The target is a glutaredoxin domain-containing protein from Protostomia.

Target sequence (residues written without a prefix): MGGAKDFVDGLINNRKVVVFSKSQCSYCHKAKAVLEGQQIKPGAMEWVDIDGRPDCSEIQDYMKVLTGARSVPRVFINGKFFGGGDDTVAASKNGKLAQLLKEAQAV

Starting antibody Fv (heavy chain H: and light chain L:, each numbered sequentially): VH: EVKLVESGGGLVAPGGSLKLSCAASGFKFSYHKMSWVRQTPEKRLEWVAYIHGIESWTYYPDTVKGRFTISRDNAKNTLYLQMSSLKSEDTAIYYCIRENILSKYWGQGTTLTVSS VL: DVLMTQTPLSLPVSLGDQASISCRSSQTLQKYAPYTELEWYLQKPGQSPKLLIYRVSNRASGVPDRFSGSGSGTDFTLKISRVEAEDLGVYYCFQDLYSTRTFGGGTKLEIK

Co-folded model of the target and the binder:
């Protein structure tokens, strides 16, 4: 977990939006479409497909520590866990995602 | 062992300037947000700035915005706070803080006194 | 800004007593995320503050189980089930919403 923890921490602390994802995940694709529809500043979002990484399972173990679940997507905004795919879609529909991204200065 | 050592505090006249430093060791400095928090003589705590790790994005409350500048040198593992237009209300112990999502580690503090 | 109001300001106790400290925010701390970023810190005499509780109710590493946190929305409580000498000091609550970070005014836990 040391290397995976450092990788996750480095991203969460250095990007305003971080998404941990797997390439064939339908909820991840929905979350990506929603987030790409926001006018997020260049360099402010990092999208991480973990399924091709040798440390994929260790990253998911750390996701369980940080968020309560190993599942993807895991969306972090300004260093805090925001939610999964369903949370992201719901927040887009009710305008809360746009408001949150503005408050985090990600847009 | 995580270690944060603040320095650069002292006595400054109102309107003056001072730069604080925080030497960090025992962790991968650029992987963490860093903050300055101050504690007044009345023991109140006030967050005064934070900065992202590799991305130098900075945040300030209105009380210090325009007067304080947080910065970092990741090659030297050092956090800075440049303070200008100092007021008596800025008298405090200033703590350097390493942030992570589930934890915060505080240094020992350095004292700024703004007085004539 | 989010105002954090702590009560009481001072809490005199005898060793072995239960202690309870309240923290109230001027607006809900639960917005878009599943976790409320409400923390409790203890500052012992001559030391910097140290984290006790994160996310309302989770004890930080090495924190004894006599400490417990609870609450939601705007009202939060720290309880110490049996006060020991090493628990004396000033307790602070802290909130971290995305656009604002503020501390409570502190509660001094001291011997009667």
């Amino acid at each position: 977990m040391g290397g995976a923890k450092d990788f996750v921490d480095g991203l969460i602390n250095n990007r305003k939006v971080v998404v941990f994802s797997k390439s064939q995940c339908s909820y991840c694709h929905k979350a990506k479409a929603v987030l790409e529809g926001q006018q997020i500043k260049p360099g402010a979002m990092e999208w991480v497909d973990i399924d091709g990484r040798p440390d994929c399972s260790e990253i998911q173990d750390y996701m369980k520590v940080l968020t309560g679940a190993r599942s993807v997507p895991r969306v972090f905004i300004n260093g805090k866990f925001f939610g999964g795919g369903d949370d992201t879609v719901a927040a887009s529909k009710n305008g809360k995602l746009a408001q949150l991204l503005k408050e985090a200065q990600a847009v | 062992e995580v270690k944060l050592v603040e320095s650069g505090g002292g006595l400054v006249a109102p309107g003056g300037s001072l730069k604080l430093s925080c030497a960090a060791s025992g962790f991968k400095f650029s992987y963490h947000k860093m903050s300055w928090v101050r504690q007044t003589p009345e023991k109140r705590l006030e967050w005064v700035a934070y900065i992202h790790g590799i991305e130098s994005w900075t945040y300030y409350p209105d009380t210090v915005k325009g007067r304080f500048t947080i910065s970092r040198d990741n090659a030297k593992n050092t956090l800075y706070l440049q303070m200008s237009s100092l007021k008596s209300e800025d008298t405090a112990i200033y703590y350097c803080i390493r942030e992570n999502i589930l934890s915060k580690y505080w240094g020992q503090g350095t004292t700024l006194t703004v007085s004539s | 800004d989010v105002l954090m109001t702590q009560t009481p300001l001072s809490l005199p106790v005898s060793l072995g007593d239960q202690a309870s400290i309240s923290c109230r925010s001027s607006q809900t701390l639960q917005k878009y995320a599943p976790y409320t970023e409400l923390e409790w810190y203890l500052q012992k005499p001559g030391q910097s503050p140290k984290l006790l509780i994160y996310r309302v109710s989770n004890r930080a590493s090495g924190v004894p189980d006599r400490f417990s946190g609870s609450g939601s929305g705007t009202d939060f409580t720290l309880k110490i089930s049996r006060v020991e000498a090493e628990d004396l000091g000033v307790y602070y609550c802290f909130q971290d919403l995305y656009s604002t970070r503020t501390f409570g005014g502190g509660t001094k836990l001291e011997i009667k």

Every structure and outcome here comes from a prediction model's scoring of the interface, and nothing is measured in a lab.

## Mutant 1

Q: How do H:Y50W, H:E55V and L:A33Q compare with the starting design?

A: The mutant ranks lower, so the start remains the incumbent. In CDR-H2, H:Trp50 rests against Asn78 without tyrosine's hydrogen bond, and H:Val55 gives up a salt bridge to Arg15 and a backbone hydrogen bond to Asn14. L:Gln33 only grazes Phe82. The lost polar contacts may be responsible.

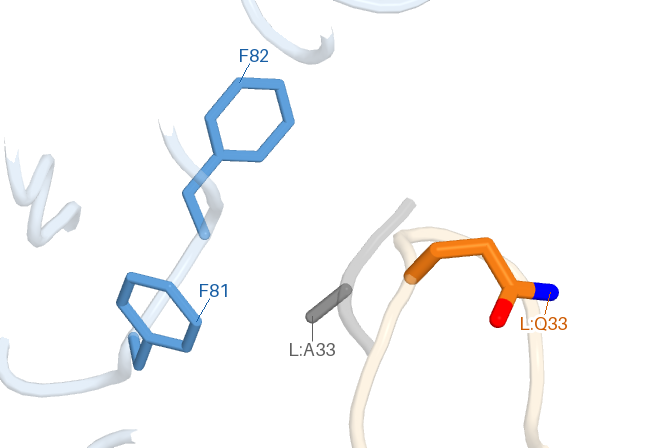
L:A33Q near Phe81 and Phe82, with the old side chain gray, the new one orange and target residues blue. Here and below, any dashes link polar atoms that lie close in one sampled model; the text goes by what most predictions agree on, which may be fewer bonds.

## Mutant 2

Q: What follows from H:G53L, H:I54T and L:Y32N?

A: Predicted affinity is far lower, and the model cannot place the antibody reliably. In the incumbent, H:Gly53 and H:Ile54 hydrogen-bond through their backbones to the Asn13–Asn14 stretch, while L:Tyr32 lies against Lys96, Gln99 and Leu100. Either patch could account for the drop.

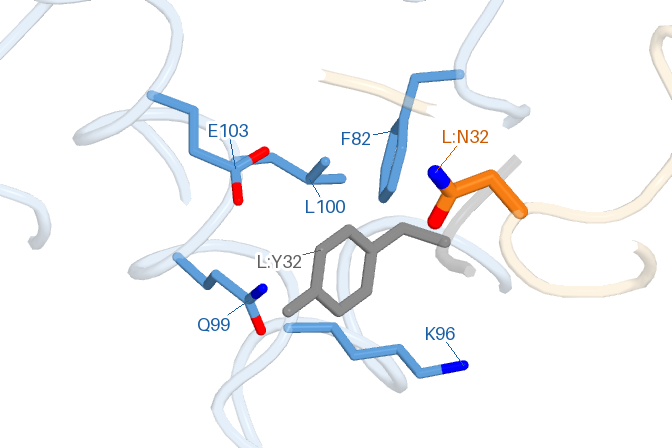
L:Y32N with Phe82, Lys96, Gln99 and Leu100.

## Mutant 3

Q: What does H:H52Y do on its own?

A: It comes out ahead in the prediction and becomes the incumbent. H:His52 made a hydrogen bond to the Asn13 backbone. Tyrosine instead lies along Asn13, Asn14 and Lys16 and hydrogen-bonds to Asn78, so its longer, hydroxyl-tipped ring appears to bridge two parts of the target.

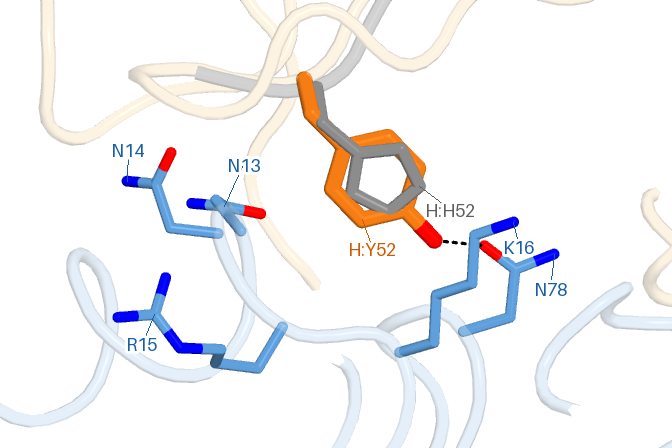
H:H52Y among Asn13, Asn14, Lys16 and Asn78.

## Mutant 4

Q: How does H:L102P in CDR-H3 fare?

A: It is far inferior by the score. Leucine sat against Leu66, which proline hardly reaches, and neighboring H:Ile101 loses Leu66 and Phe76. Proline's short, rigid ring probably disturbs this hydrophobic cluster, despite new contacts elsewhere.

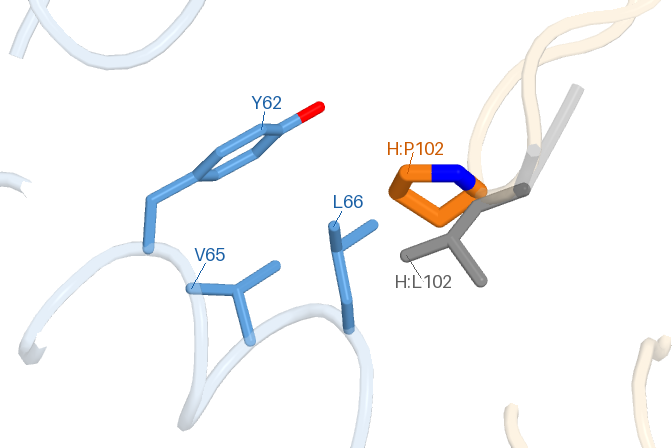
H:L102P near Val65 and Leu66.

## Mutant 5

Q: Where do H:Y52R, L:Y35W and L:Y98D leave the design?

A: It ranks far lower, with no dependable binding geometry. Three interface tyrosines go at once: H:Tyr52 bonded to Asn78, L:Tyr35 touched Thr67 and Phe81, and L:Tyr98 met Ile77, Asn78, Lys80 and Leu100. Their separate effects cannot be untangled.

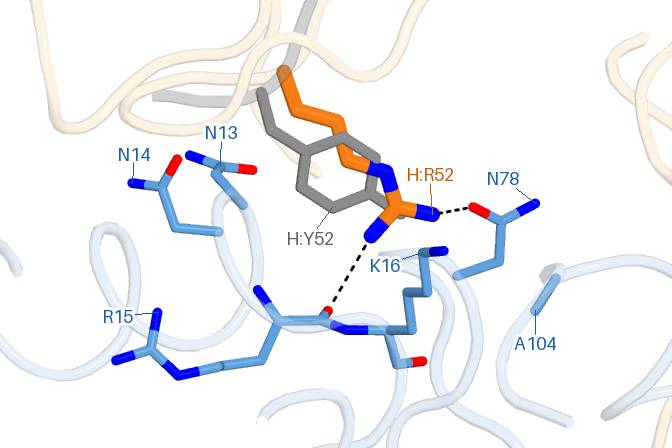
H:Y52R with Asn14, Lys16 and Asn78.

## Mutant 6

Q: What happens with H:Y52G, H:G53D and L:D96N?

A: The mutant falls far behind in the prediction, and its placement is uncertain. It removes the ring beside Asn78, adds a charged side chain where the backbone meets Asn13, and neutralizes the salt-bridge partner of Lys80. Any of these could matter.

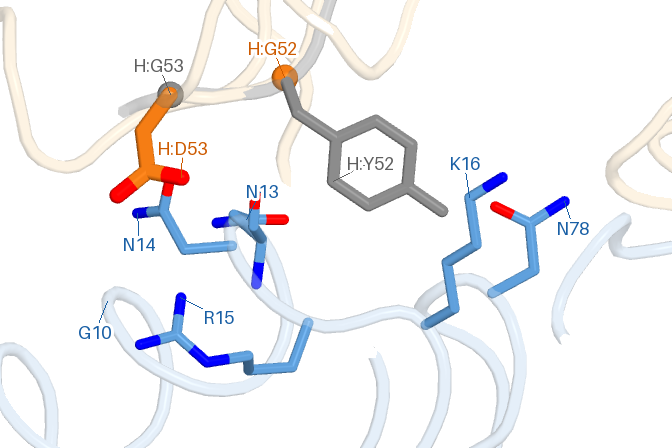
H:Y52G and H:G53D overlaid on the incumbent's pose, near Asn13, Asn14 and Asn78.

## Mutant 7

Q: What is the effect of H:H32E in CDR-H1?

A: Predicted affinity is lower. Histidine only brushed Asp9 and Asn13, whereas glutamate brings a negative charge close to Asp9, making repulsion a likely cause. The backbone bond from H:Gly53 to Asn14 also disappears.

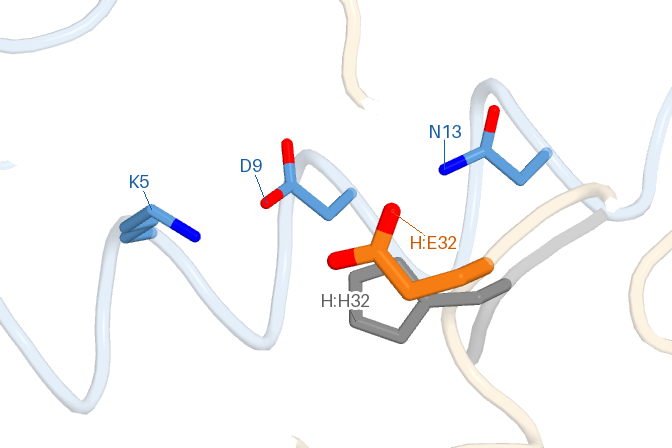
H:H32E near Lys5, Asp9 and Asn13.

## Mutant 8

Q: How does H:N100Y change the ranking?

A: The mutant ranks lower. Asparagine scarcely reached Lys5 and Asp9, while tyrosine hydrogen-bonds to Tyr62. Although L:Tyr98 loses Asn78, other contacts are gained, so the contacts do not explain the result.

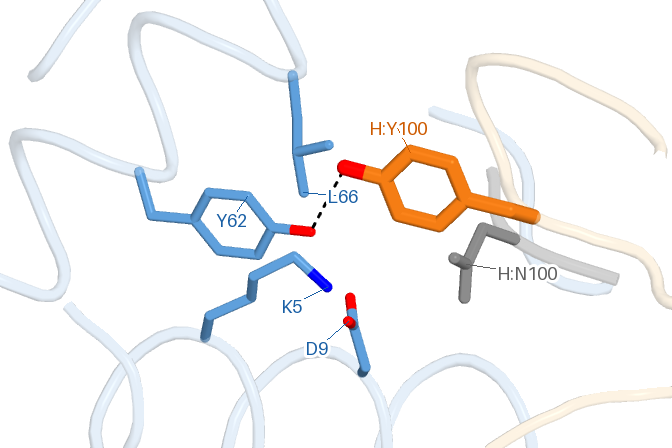
H:N100Y with Lys5, Asp9 and Tyr62.

## Mutant 9

Q: What do H:Y31R, H:K33R and L:Y35F achieve together?

A: The mutant is superior by the score, and all three carry forward. H:Arg33 keeps lysine's bonds to Asn78 and adds one to the Ile12 backbone, as suits a guanidinium group with several donors. H:Arg31 retains the Gly10 and Asn13 contacts, and L:Phe35 stays against Thr67 and Phe81 without tyrosine's hydrogen bond. H:Asn100 also gains a bond to Asn13. No single mutation can be credited.

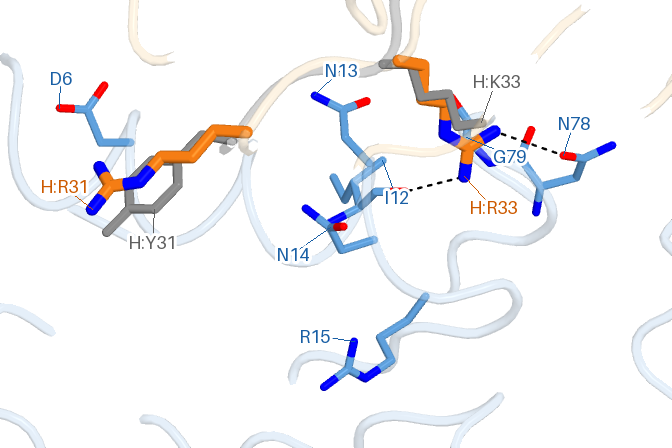
H:Y31R and H:K33R with Asp6, Ile12, Asn13 and Asn78.

## Mutant 10

Q: How does the pair H:G53F and L:S99D perform?

A: It ranks far lower. H:Phe53 contacts Asn14 but loses glycine's backbone bond to Asn13. In CDR-L3, L:Ser99 hydrogen-bonded to Glu103, and aspartate sets a like charge there instead. Both crowding and repulsion are plausible.

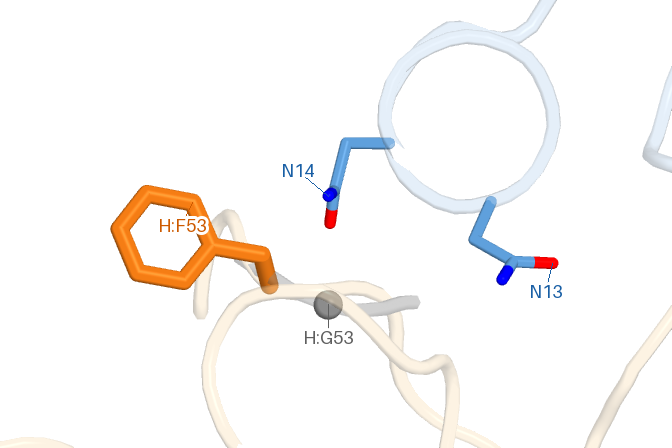
H:G53F beside Asn13 and Asn14.

## Mutant 11

Q: What does the charge reversal L:E37K do?

A: Predicted affinity is far lower. Both side chains touch Lys80, but the new lysine is positive and probably repels it. Across the interface, H:Asn100 loses its hydrogen bonds to Asp9 and Asn13.

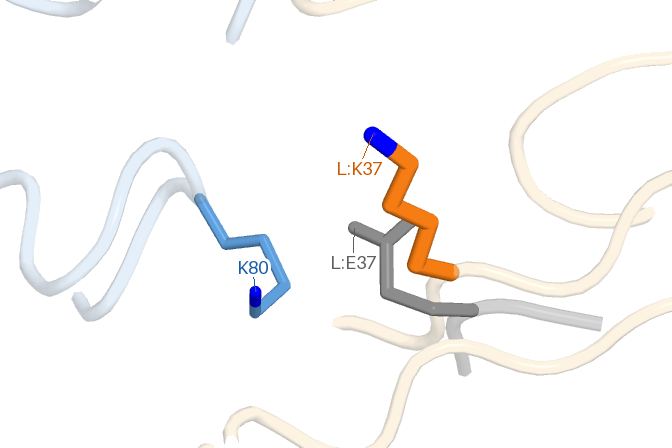
L:E37K next to Lys80.

## Mutant 12

Q: What results from H:R31Y, H:Y52N and H:I101A?

A: The mutant comes out behind in the prediction. H:Tyr31 keeps arginine's contacts and adds Asp6. However, H:Asn52 loses the Asn78 bond and the snug fit along Asn14–Lys16, and H:Ala101 largely withdraws from Leu66 and Phe76. The two smaller side chains are the likelier cause.

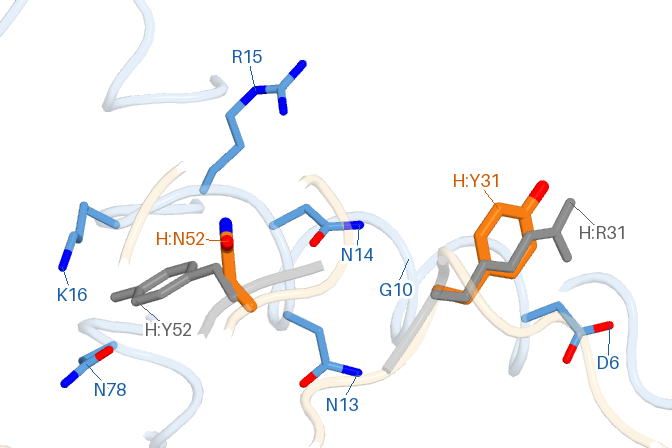
H:R31Y and H:Y52N with Asp6, Gly10, Asn14 and Asn78.

## Mutant 13

Q: How do H:H32F and L:L97G compare with the incumbent?

A: The pair ranks higher and becomes the incumbent. H:Phe32 only skims Asn13, as histidine did, and L:Gly97 gives up a faint touch on Glu103, so direct contacts explain little. The benefit may be indirect: L:Lys31 gains a salt bridge to Glu103, and L:Tyr32 trades its Gln99 and Glu103 contacts for Phe82.

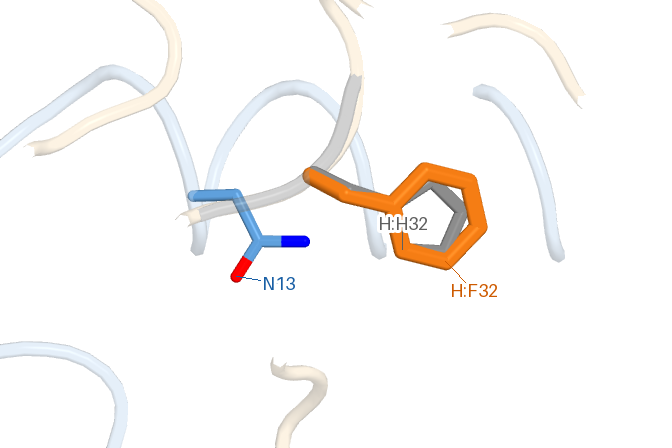
H:H32F near Asn13.

## Mutant 14

Q: What does H:R31Y do by itself?

A: Predicted affinity is essentially unchanged, and H:Arg31 stays. Arginine's salt bridge to Asp6 gives way to ring contact, while the Gly10 and Asn13 contacts persist. This suggests that position 31 contributed little to the shifts in mutants 9 and 12.

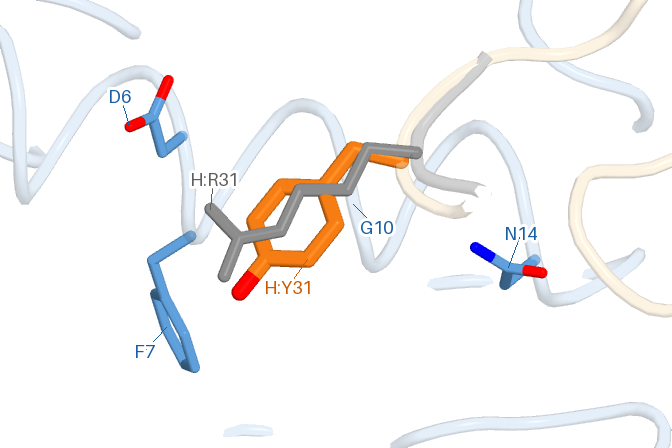
H:R31Y with Asp6, Gly10 and Asn14.

## Mutant 15

Q: What comes of H:F32L, H:N100S and L:Y32H?

A: The mutant is inferior by the score. H:Leu32 remains peripheral, and L:His32 keeps tyrosine's partners while adding Ala91. The clearest loss, and a possible cause, is that the shorter H:Ser100 makes neither of asparagine's bonds to Asp9 and Asn13. H:Ile101 also leaves Phe76.

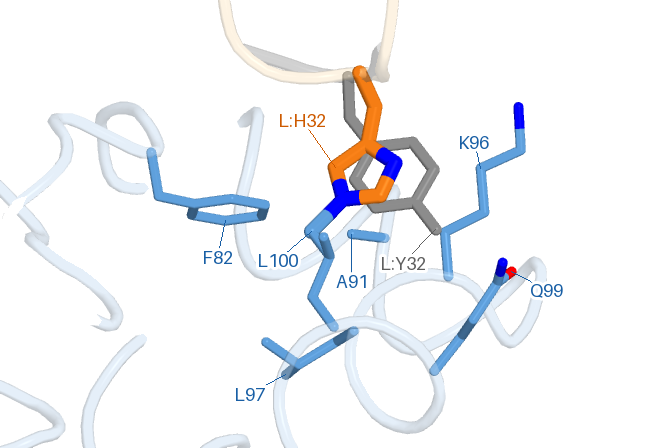
L:Y32H with Phe82, Ala91, Lys96 and Leu100.

## Mutant 16

Q: What is the effect of L:Y32F?

A: It ranks about level, and the incumbent stays. Phenylalanine still lies against Lys96 and Leu100, exchanging Phe82 for Gln99. The hydroxyl therefore seems dispensable here.

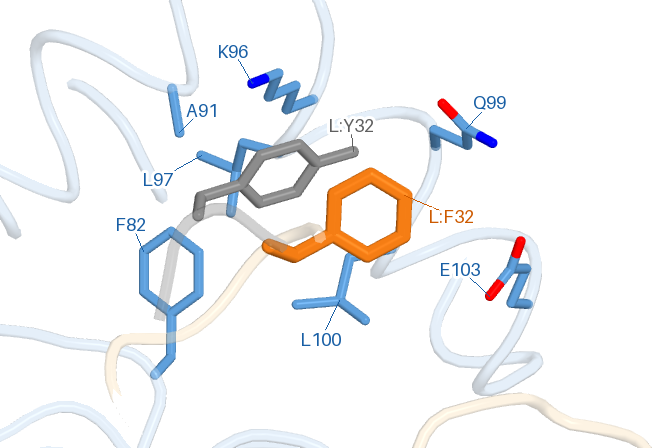
L:Y32F with Phe82, Lys96, Gln99 and Leu100.

## Mutant 17

Q: How do H:Y52F, H:G53S and H:L102R fare?

A: They come out far behind in the prediction. H:Phe52 lacks the hydroxyl that bonded to Asn78, and H:Arg102 still touches Leu66 but brings charge to a hydrophobic spot. H:Ser53 adds hydrogen bonds to Asn13 and Asn14, yet H:Ser30 loses its own to Asn14. The new bonds do not rescue the combination.

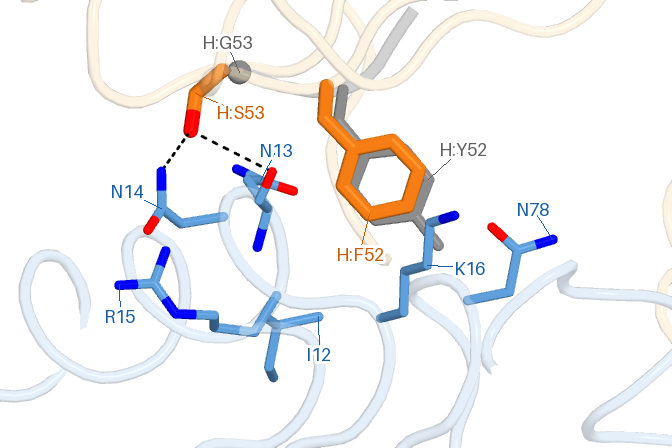
H:Y52F and H:G53S with Asn13, Asn14, Lys16 and Asn78.

## Mutant 18

Q: What does L:A33S do in CDR-L1?

A: It is on a par by the score and is not kept. Serine replaces alanine's Phe82 contact with a hydrogen bond to the Phe81 backbone. Nearby, L:Lys31 loses its Glu103 salt bridge while L:Tyr32 bonds to Glu103, and these exchanges apparently cancel.

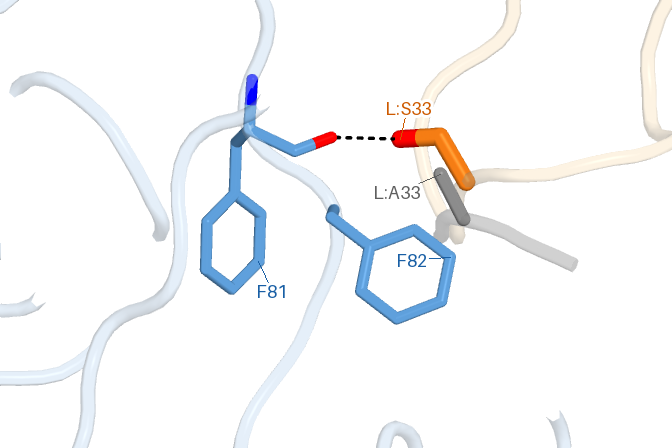
L:A33S beside Phe81 and Phe82.

## The overall best

Mutant 13 ranks far higher than the start and has a confidently predicted interface. It carries H:Y31R, H:H32F, H:K33R, H:H52Y, L:Y35F and L:L97G.

Final sequence: VH: EVKLVESGGGLVAPGGSLKLSCAASGFKFSRFRMSWVRQTPEKRLEWVAYIYGIESWTYYPDTVKGRFTISRDNAKNTLYLQMSSLKSEDTAIYYCIRENILSKYWGQGTTLTVSS VL: DVLMTQTPLSLPVSLGDQASISCRSSQTLQKYAPFTELEWYLQKPGQSPKLLIYRVSNRASGVPDRFSGSGSGTDFTLKISRVEAEDLGVYYCFQDGYSTRTFGGGTKLEIK

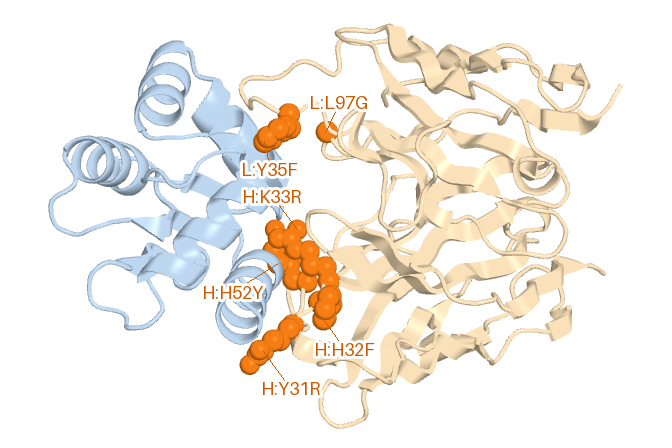
The final complex, with the target pale blue, the binder pale orange and side chains that differ from the start as orange spheres.

## What the target wants

The predictions favor a polar network around Asn13, Asn14 and Asn78. H:Tyr52 is the only gain shown in isolation, and it is joined by H:Arg33, the backbone of H:Gly53, and H:Asn100 bonding to Asp9 and Asn13. Every replacement of H:Gly53 ranks far lower, though always alongside other mutations.

Leu66 and Phe76 appear to need the aliphatic bulk of H:Ile101 and H:Leu102, while Lys80 suits the acidic L:Glu37 and L:Asp96. Aromatic rings at L:32 and L:35 cover Leu100 and Phe81. There is some latitude: arginine or tyrosine at H:31, tyrosine or phenylalanine at L:32, and alanine or serine at L:33.

The predictions disfavor acids near Asp9, a positive charge facing Lys80, proline at H:102 and tyrosine at H:100. On evidence from combined mutations only, they also argue against an acid beside Glu103 and smaller side chains at H:52, H:100 and H:101.